The target was a bacterial DNA polymerase beta domain-containing protein, possibly a single domain of the full chain.

Target sequence: MKLEHYPSEKLKKEILASIAKHLSIENYRVFFFGSRVTGKNTERSDIDVGIEGPHAIPGHILMDIQDDLSELRMLYKIEVVDFAAVGEKFRSVVGSDREFITVH

Starting binder, a 75-residue minibinder: QSFLEMAREVILEESLETLRGVKAGGNPYILRDQLAFAIKGFELYPEEFSPEDLKIKEEIEKAFEIVKAKIKALR

The predicted pose of the binder on its target:
């Protein structure tokens, strides 16, 4: 995924740093998904970030991660989603295309 | 073609189930993720949804704002 107004490698590092403050990143896969990955995005589309691990993330922790990412100085909105909150059928049609940020 | 029909059906089914959870007063953190996911589903397959189907998208968008406000009030 490339952004017109923000360096992609900087964004990936900031996302991982925000998550690592709250979770052991070794246990989670972190990736972009949604319209910016499939190419169906507009210039106004959110940046969709998925987190997937062995357990559901406590909701307050996920929101702390969301708050950290919302403070980034850029023109895009980041929406973080815990993939453990949605069923496999839903993931098969929405979150199947992923650009991994983690390299596990 | 059958994948696109399946995708539409899954997105609508999951959206309606999520809306029922909202009305039932379910866990707002879980519902927030389900609502966000549903919105992305409608965005990924824009030509698959009838005007009637898009009324469900509107309900999902309204519920998403309500649930986000509930979470903000809890924090």
């Amino acid at each position: 995924m490339k952004l017109e107004h923000y360096p992609s490698e900087k964004l990936k590092k900031e996302i991982l740093a925000s998550i690592a403050k709250h979770l052991s990143i070794e246990n989670y896969r972190v990736f972009f998904f949604g319209s910016r990955v499939t190419g169906k995005n507009t210039e106004r589309s959110d940046i969709d970030v998925g987190i997937e691990g062995p357990h559901a993330i406590p909701g307050h922790i996920l929101m702390d991660i969301q708050d950290d990412l919302s403070e980034l100085r850029m023109l895009y909105k980041i929406e973080v989603v815990d993939f453990a909150a949605v069923g496999e059928k839903f993931r098969s049609v929405v979150g199947s295309d992923r650009e991994f940020i983690t390299v596990h | 073609q059958s994948f696109l029909e399946m995708a539409r059906e899954v997105i609508l089914e999951e959206s309606l189930e999520t809306l029922r959870g909202v009305k039932a007063g379910g866990n707002p953190y879980i519902l927030r993720d389900q609502l966000a996911f549903a919105i992305k589903g409608f965005e990924l397959y824009p030509e698959e949804f009838s005007p009637e189907d898009l009324k469900i998208k509107e309900e999902i968008e309204k519920a998403f704002e309500i649930v986000k406000a509930k979470i903000k009030a809890l924090r």

The site spanned helices, strands and loops of the target. It included a hydrophobic surface formed by F33, V81, F83, V86, F90, V93 and V94, an acidic group of D46, D48 and E79, and a helix carrying M63, D64 and D67. The binder's second helix made most of the contacts, while its first helix lay against target K89, F90 and V93 and its C-terminal end reached M63. All structures and binding outcomes here came from prediction, and none was measured in an experiment. Each design made one change to the binder and was compared with the reference, the best design up to that point.

The A7F design was predicted to bind far more weakly than the starting reference. Alanine in the first helix had packed against target V93, and phenylalanine reached no additional partner. Elsewhere, binder Q34 and L44 lost their hydrogen bonds to target A85 and K40, and some packing was rearranged. The ring probably needed more room than this spot offered and shifted the binder.

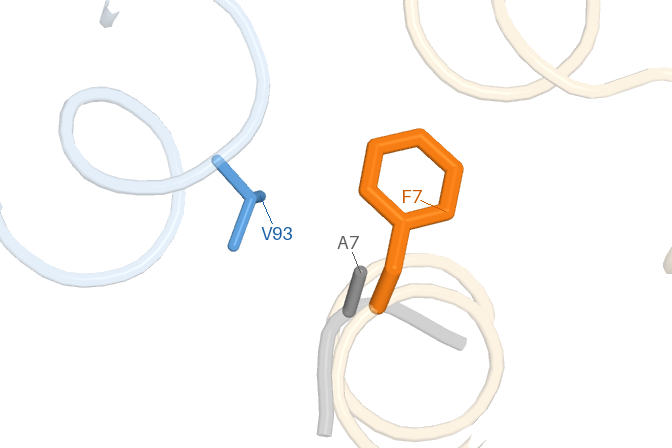
A7F beside target V93, with the old side chain in gray, the new one in orange and target residues in blue. Here and below, any dashes link polar atoms that lie close in one sampled model; a bond that most other predictions lack is treated as absent in the text.

For F3Y, the model indicated essentially unaltered binding. Phenylalanine near the start of the first helix had rested on target V93, whereas tyrosine only grazed S92 and V93. Binder M6 picked up a contact with V93, perhaps compensating, and binder E13 lost its salt bridge to target K89. The starting design remained the reference.

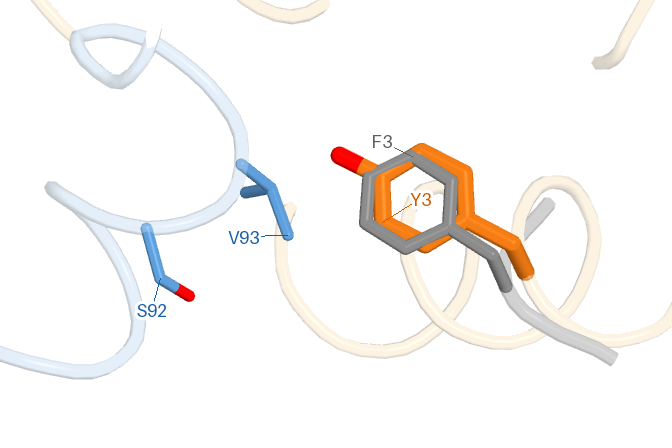
F3Y with target S92 and V93.

The model suggested that A36L left affinity higher than before. Alanine in the second helix had hardly reached target E79 and V81, but leucine packed against both, and neighbouring binder F37 also gained contact with V81. The longer nonpolar side chain probably filled spare space over this target strand. A36L was carried forward in the new reference.

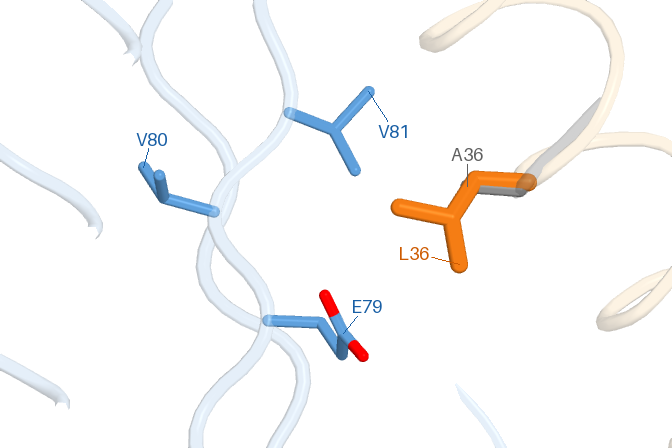
A36L with target E79, V80 and V81.

Taking on D33N brought no real change in predicted binding. The aspartate in the second helix had packed on target V81 and A85 while sitting near the like charge of D82. Asparagine kept the packing, removed the charge and formed a hydrogen bond to the D82 backbone. This looked like better chemistry, and the contacts did not explain why it brought no gain. The change was not kept.

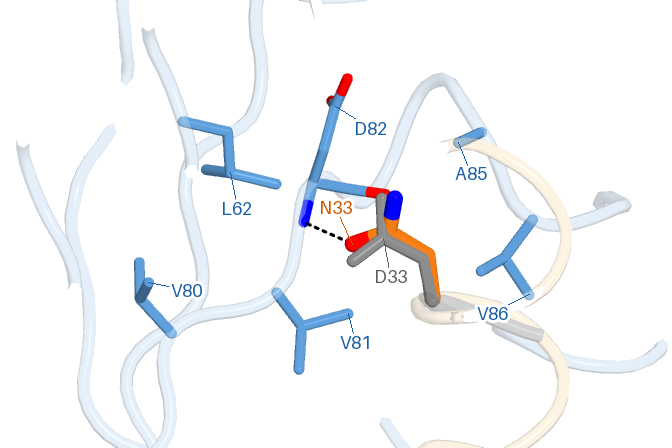
D33N among target residues including V81, D82 and A85.

For A69E, the prediction was that binding stayed about the same. Neither alanine nor glutamate at this third-helix position made a lasting contact with the target, so the added charge had no evident partner. The reference stood.

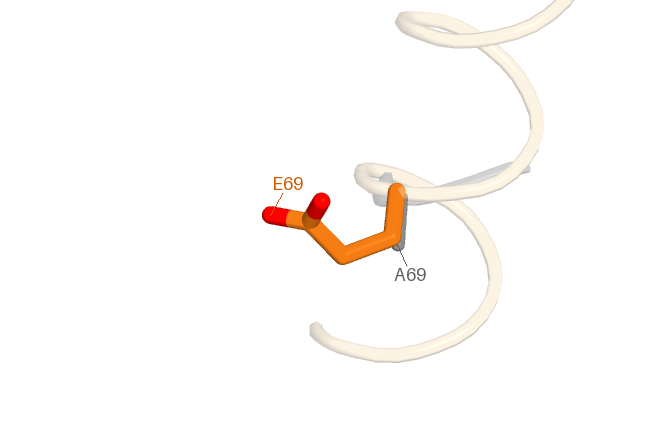
A69E, with no target residue near enough to be drawn.

The K57M design and the reference were predicted to bind about equally. This change, also in the third helix, replaced a charged side chain with a nonpolar one, but neither engaged the target. It was not retained.

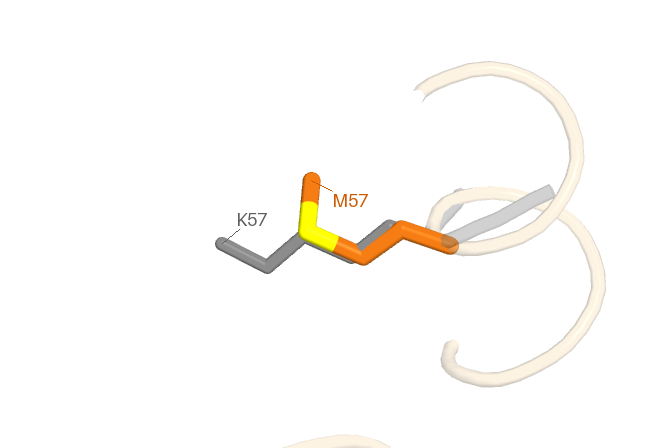
K57M, with no target residue within drawing range.

For E17D, the model returned much the same binding. Shortening this first-helix side chain preserved its negative charge, and it had no persistent target contact at either length. The reference kept E17.

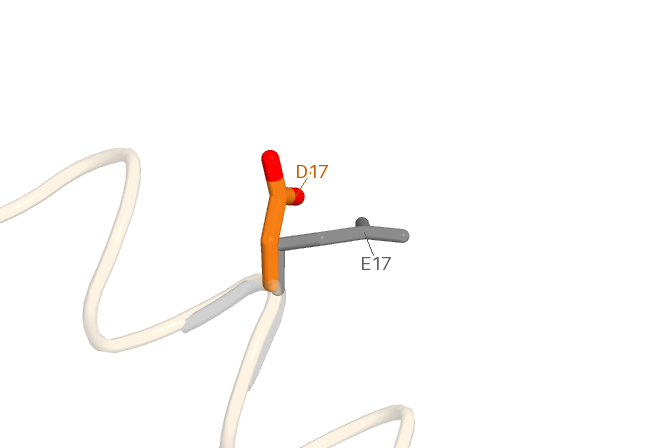
E17D, with no target residue close enough to appear.

The model suggested that Q34V left affinity about where it was. Glutamine in the second helix had formed a hydrogen bond to the backbone of target A85 and packed on V86. Valine gave up both and packed on F90 instead, while binder I30 lost contact with A85. The new hydrophobic contact may have offset those losses. Q34 stayed in the reference.

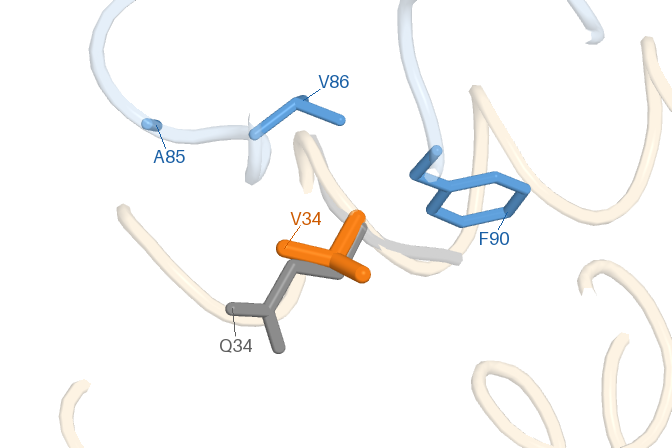
Q34V with target A85, V86 and F90.

Taking on F37L led to an improvement in predicted binding. Phenylalanine in the middle of the second helix had occupied the pocket formed by target F33, V81, F83, V86 and F90, and also touched R91 and V94. Leucine kept the pocket contacts but not those with R91 and V94.

The first helix adjusted too: binder M6 gained contact with target V93, and binder I11 with F90 and V93, while binder F3 and I30 lost their packing. The smaller side chain may have let the helices settle more comfortably on the target. The reference now became A36L/F37L.

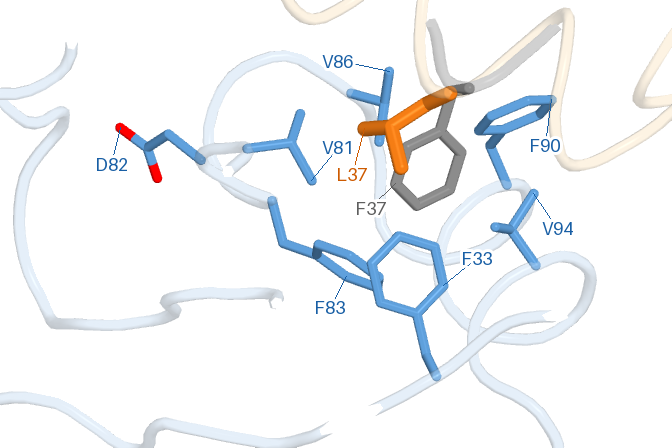
F37L among target residues including F33, V81, F83, V86 and F90.

For L37R, the prediction was a large reduction in binding. Leucine had been surrounded by the target's aromatic and aliphatic side chains. With arginine, the model could not place the binder reliably, so no new contacts could be read. Burying a charge in a nonpolar pocket is costly, which was the likely cause. L37 was retained.

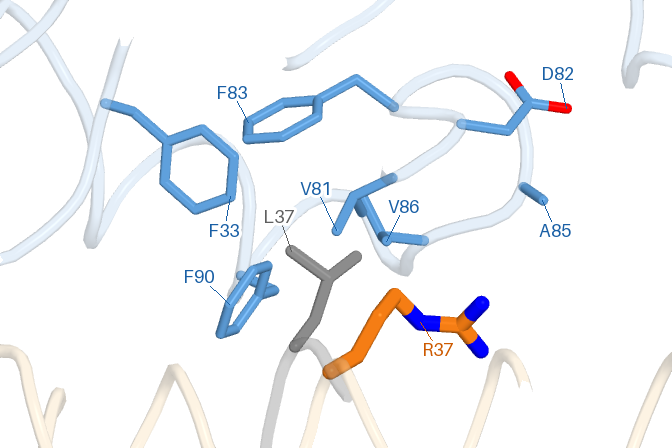
L37R with target residues including F33, V81, F83, V86 and F90.

The A24Q design was predicted to bind about as well as the reference. At this first-helix position, alanine had no stable contact with the target, and the longer, polar glutamine found none either. The change was set aside.

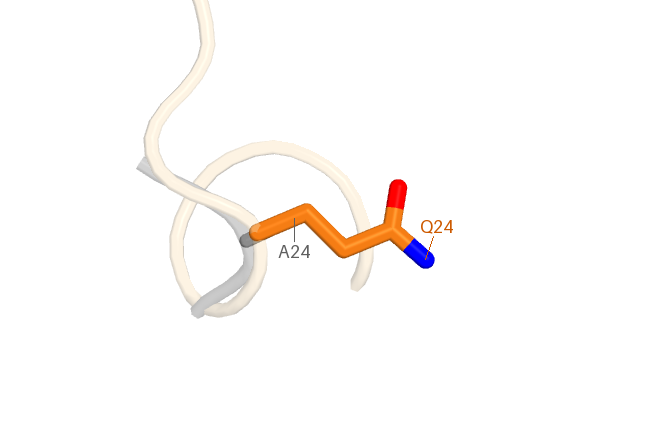
A24Q, with no target residue near enough to be shown.

For L36K, the model indicated impaired binding. Lysine packed on target E79 and V81, as leucine had, and added salt bridges to D46 and D48. However, binder K40 lost its own salt bridge to D46. The two lysines may have competed for the same acidic partners, and the cost of stripping water from another charge may have outweighed the new pairing. The reference kept L36.

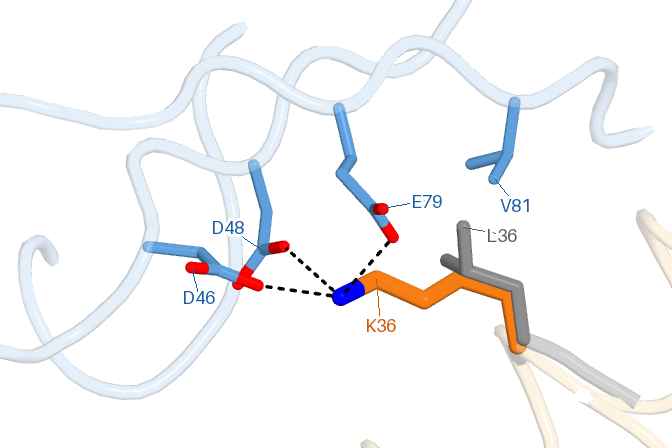
L36K with target D46, D48, E79 and V81.

The model suggested that L44W left affinity far lower than before. Leucine at the end of the second helix had packed on target G34, T38 and V94, with a backbone hydrogen bond to target K40. Tryptophan kept that bond and the G34 and T38 contacts, but left V94 for G95 and D97. Binder I11 moved from target F90 and V93 to V94, and binder Q34 lost its hydrogen bond to A85. The indole was probably too large to sit where leucine had, and it was not kept.

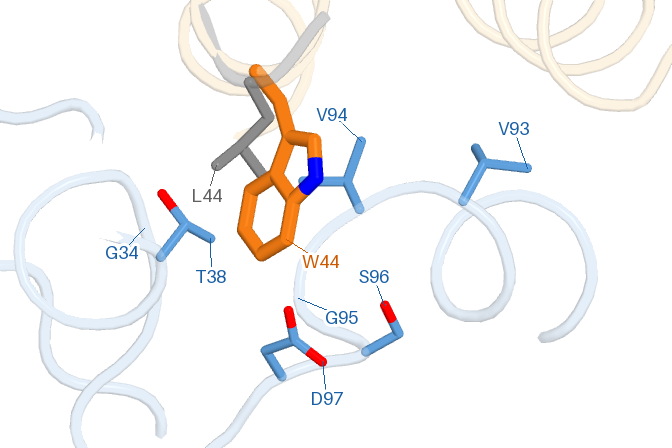
L44W with target residues including G34, T38, V94, G95 and D97.

Taking on D33S made little difference to predicted binding. Serine lost the aspartate's packing on target V81, D82 and A85, but removed the like-charge pairing and formed a hydrogen bond to the D82 backbone. Binder I30 regained contact with A85. These effects may have cancelled, or the position may simply have mattered little. The reference was unchanged.

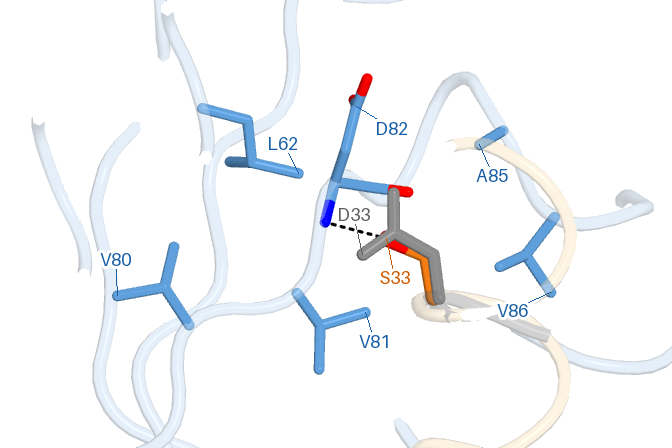
D33S with target residues including V81, D82 and A85.

For A38V, the prediction was no appreciable effect on binding. Alanine in the second helix had only brushed target F90, and valine packed against it. Binder I11 lost its own F90 contact, however, while binder E14 gained one with V86. Packing seemed to have been redistributed more than increased, and A38 stayed.

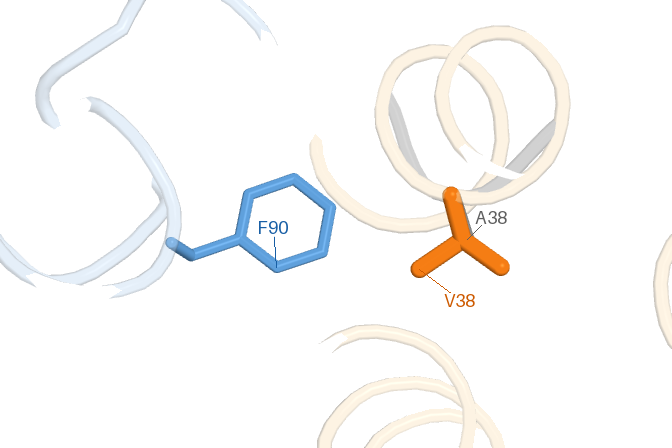
A38V beside target F90.

The L44S design was predicted to bind more weakly than the reference. Serine preserved the backbone hydrogen bond to target K40 but lost all of leucine's packing on G34, T38 and V94. Binder V10 and I11 also lost contact with target F90. Together with the tryptophan result, this suggested that the position needed a medium-sized nonpolar side chain able to rest on V94. L44 was kept.

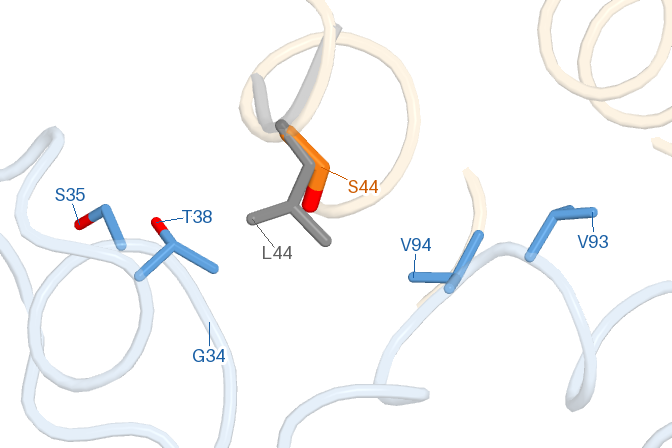
L44S with target residues including G34, T38 and V94.

For Y45E, the model reported poorer binding. Tyrosine, in the loop after the second helix, had packed on target V93 and formed a hydrogen bond to its backbone. Glutamate exchanged both for a salt bridge to target K40, and binder M6 and A7 also lost contact with V93. The charge pair apparently could not make up for uncovering that hydrophobic residue. The reference kept Y45.

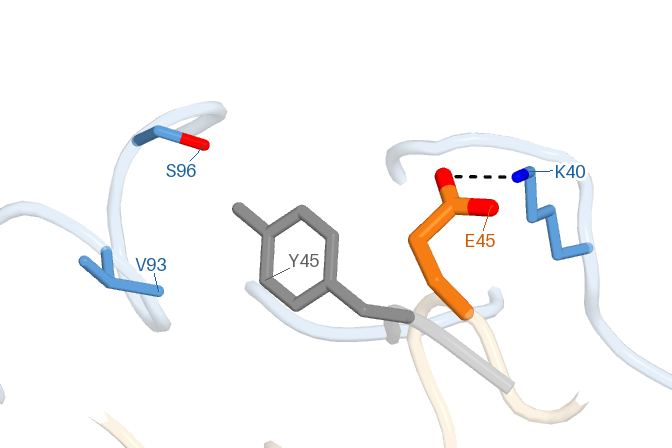
Y45E with target K40, V93 and S96.

The model suggested that D33N, now made on the A36L/F37L reference, again left affinity about where it was. As before, asparagine retained the packing around target V81 and A85 and added a hydrogen bond to the D82 backbone. Contact with target F90 shifted from binder V10 and I11 to A38. Like serine, asparagine gave no sign that the nearby like charge had been a serious burden, and it was not adopted.

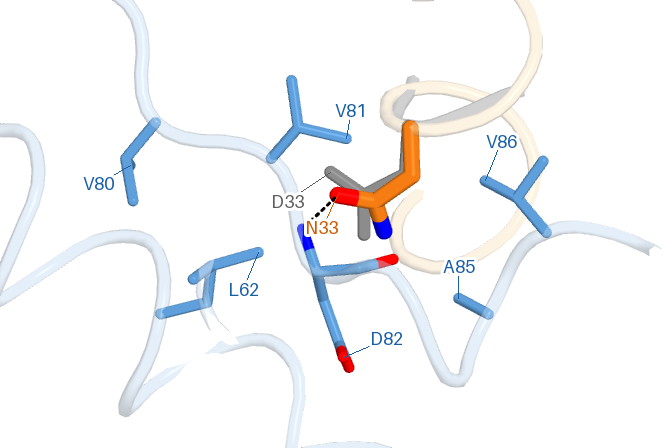
D33N with target residues including V81, D82, A85 and V86.

Taking on Y45F left predicted binding essentially unchanged. Phenylalanine lacked the hydroxyl that had bonded to the backbone of target V93, but its ring still packed on that residue. Set beside the glutamate result, this suggested that the ring mattered more than the hydrogen bond. The reference stood.

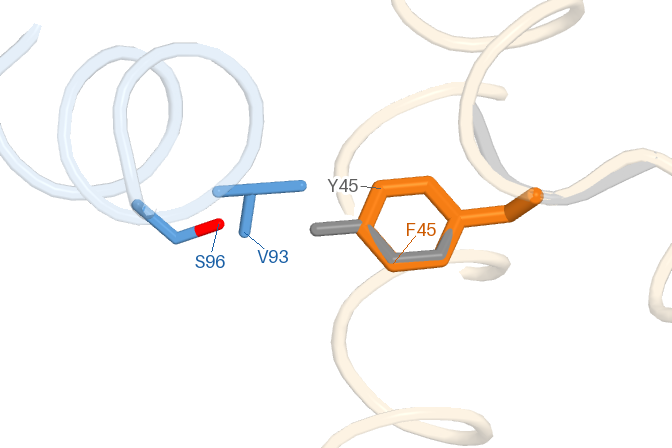
Y45F with target V93 and S96.

The best design overall was A36L/F37L. It was predicted to bind far better than the starting design, and its interface was modelled with confidence.

Final binder: QSFLEMAREVILEESLETLRGVKAGGNPYILRDQLLLAIKGFELYPEEFSPEDLKIKEEIEKAFEIVKAKIKALR

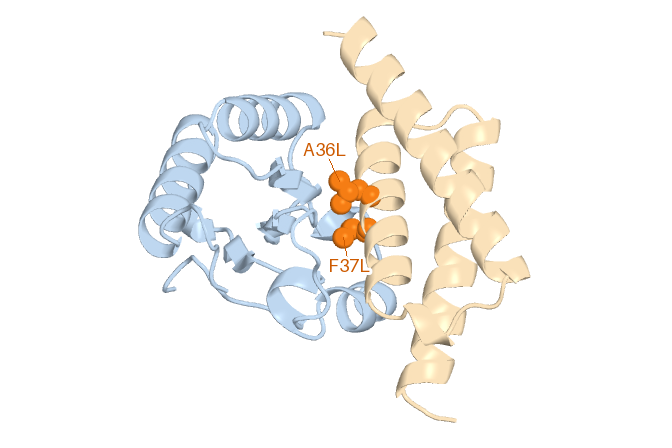
The whole final complex, with the target in pale blue, the binder in pale orange and the side chains that differ from the start as orange spheres.

The predictions favored a binder whose second helix presented well-fitted nonpolar side chains. Leucine did best of those tried at binder position 37, in the pocket of target F33, V81, F83, V86 and F90; at position 36, over target E79 and V81; and at position 44, against target G34, T38 and V94. Target V93 was well served by an aromatic ring at binder position 45 and a small residue at position 7.

Around this core, binder R32 paired with target E79, binder K40 with D46 and D48, and binder R75 with D64 and D67, while binder Y29 and I71 covered target M63. These positions were never varied, so their value was inferred from contacts alone. Binder positions 3, 33, 34 and 38 tolerated the changes tried, as did those away from the target.

The predictions argued against bulky rings at binder positions 7 and 44, a small polar residue at 44, and charges at 36, 37 or 45, even where a salt bridge could form. On this target, they favored hydrophobic side chains of the right size over additional polar bonds.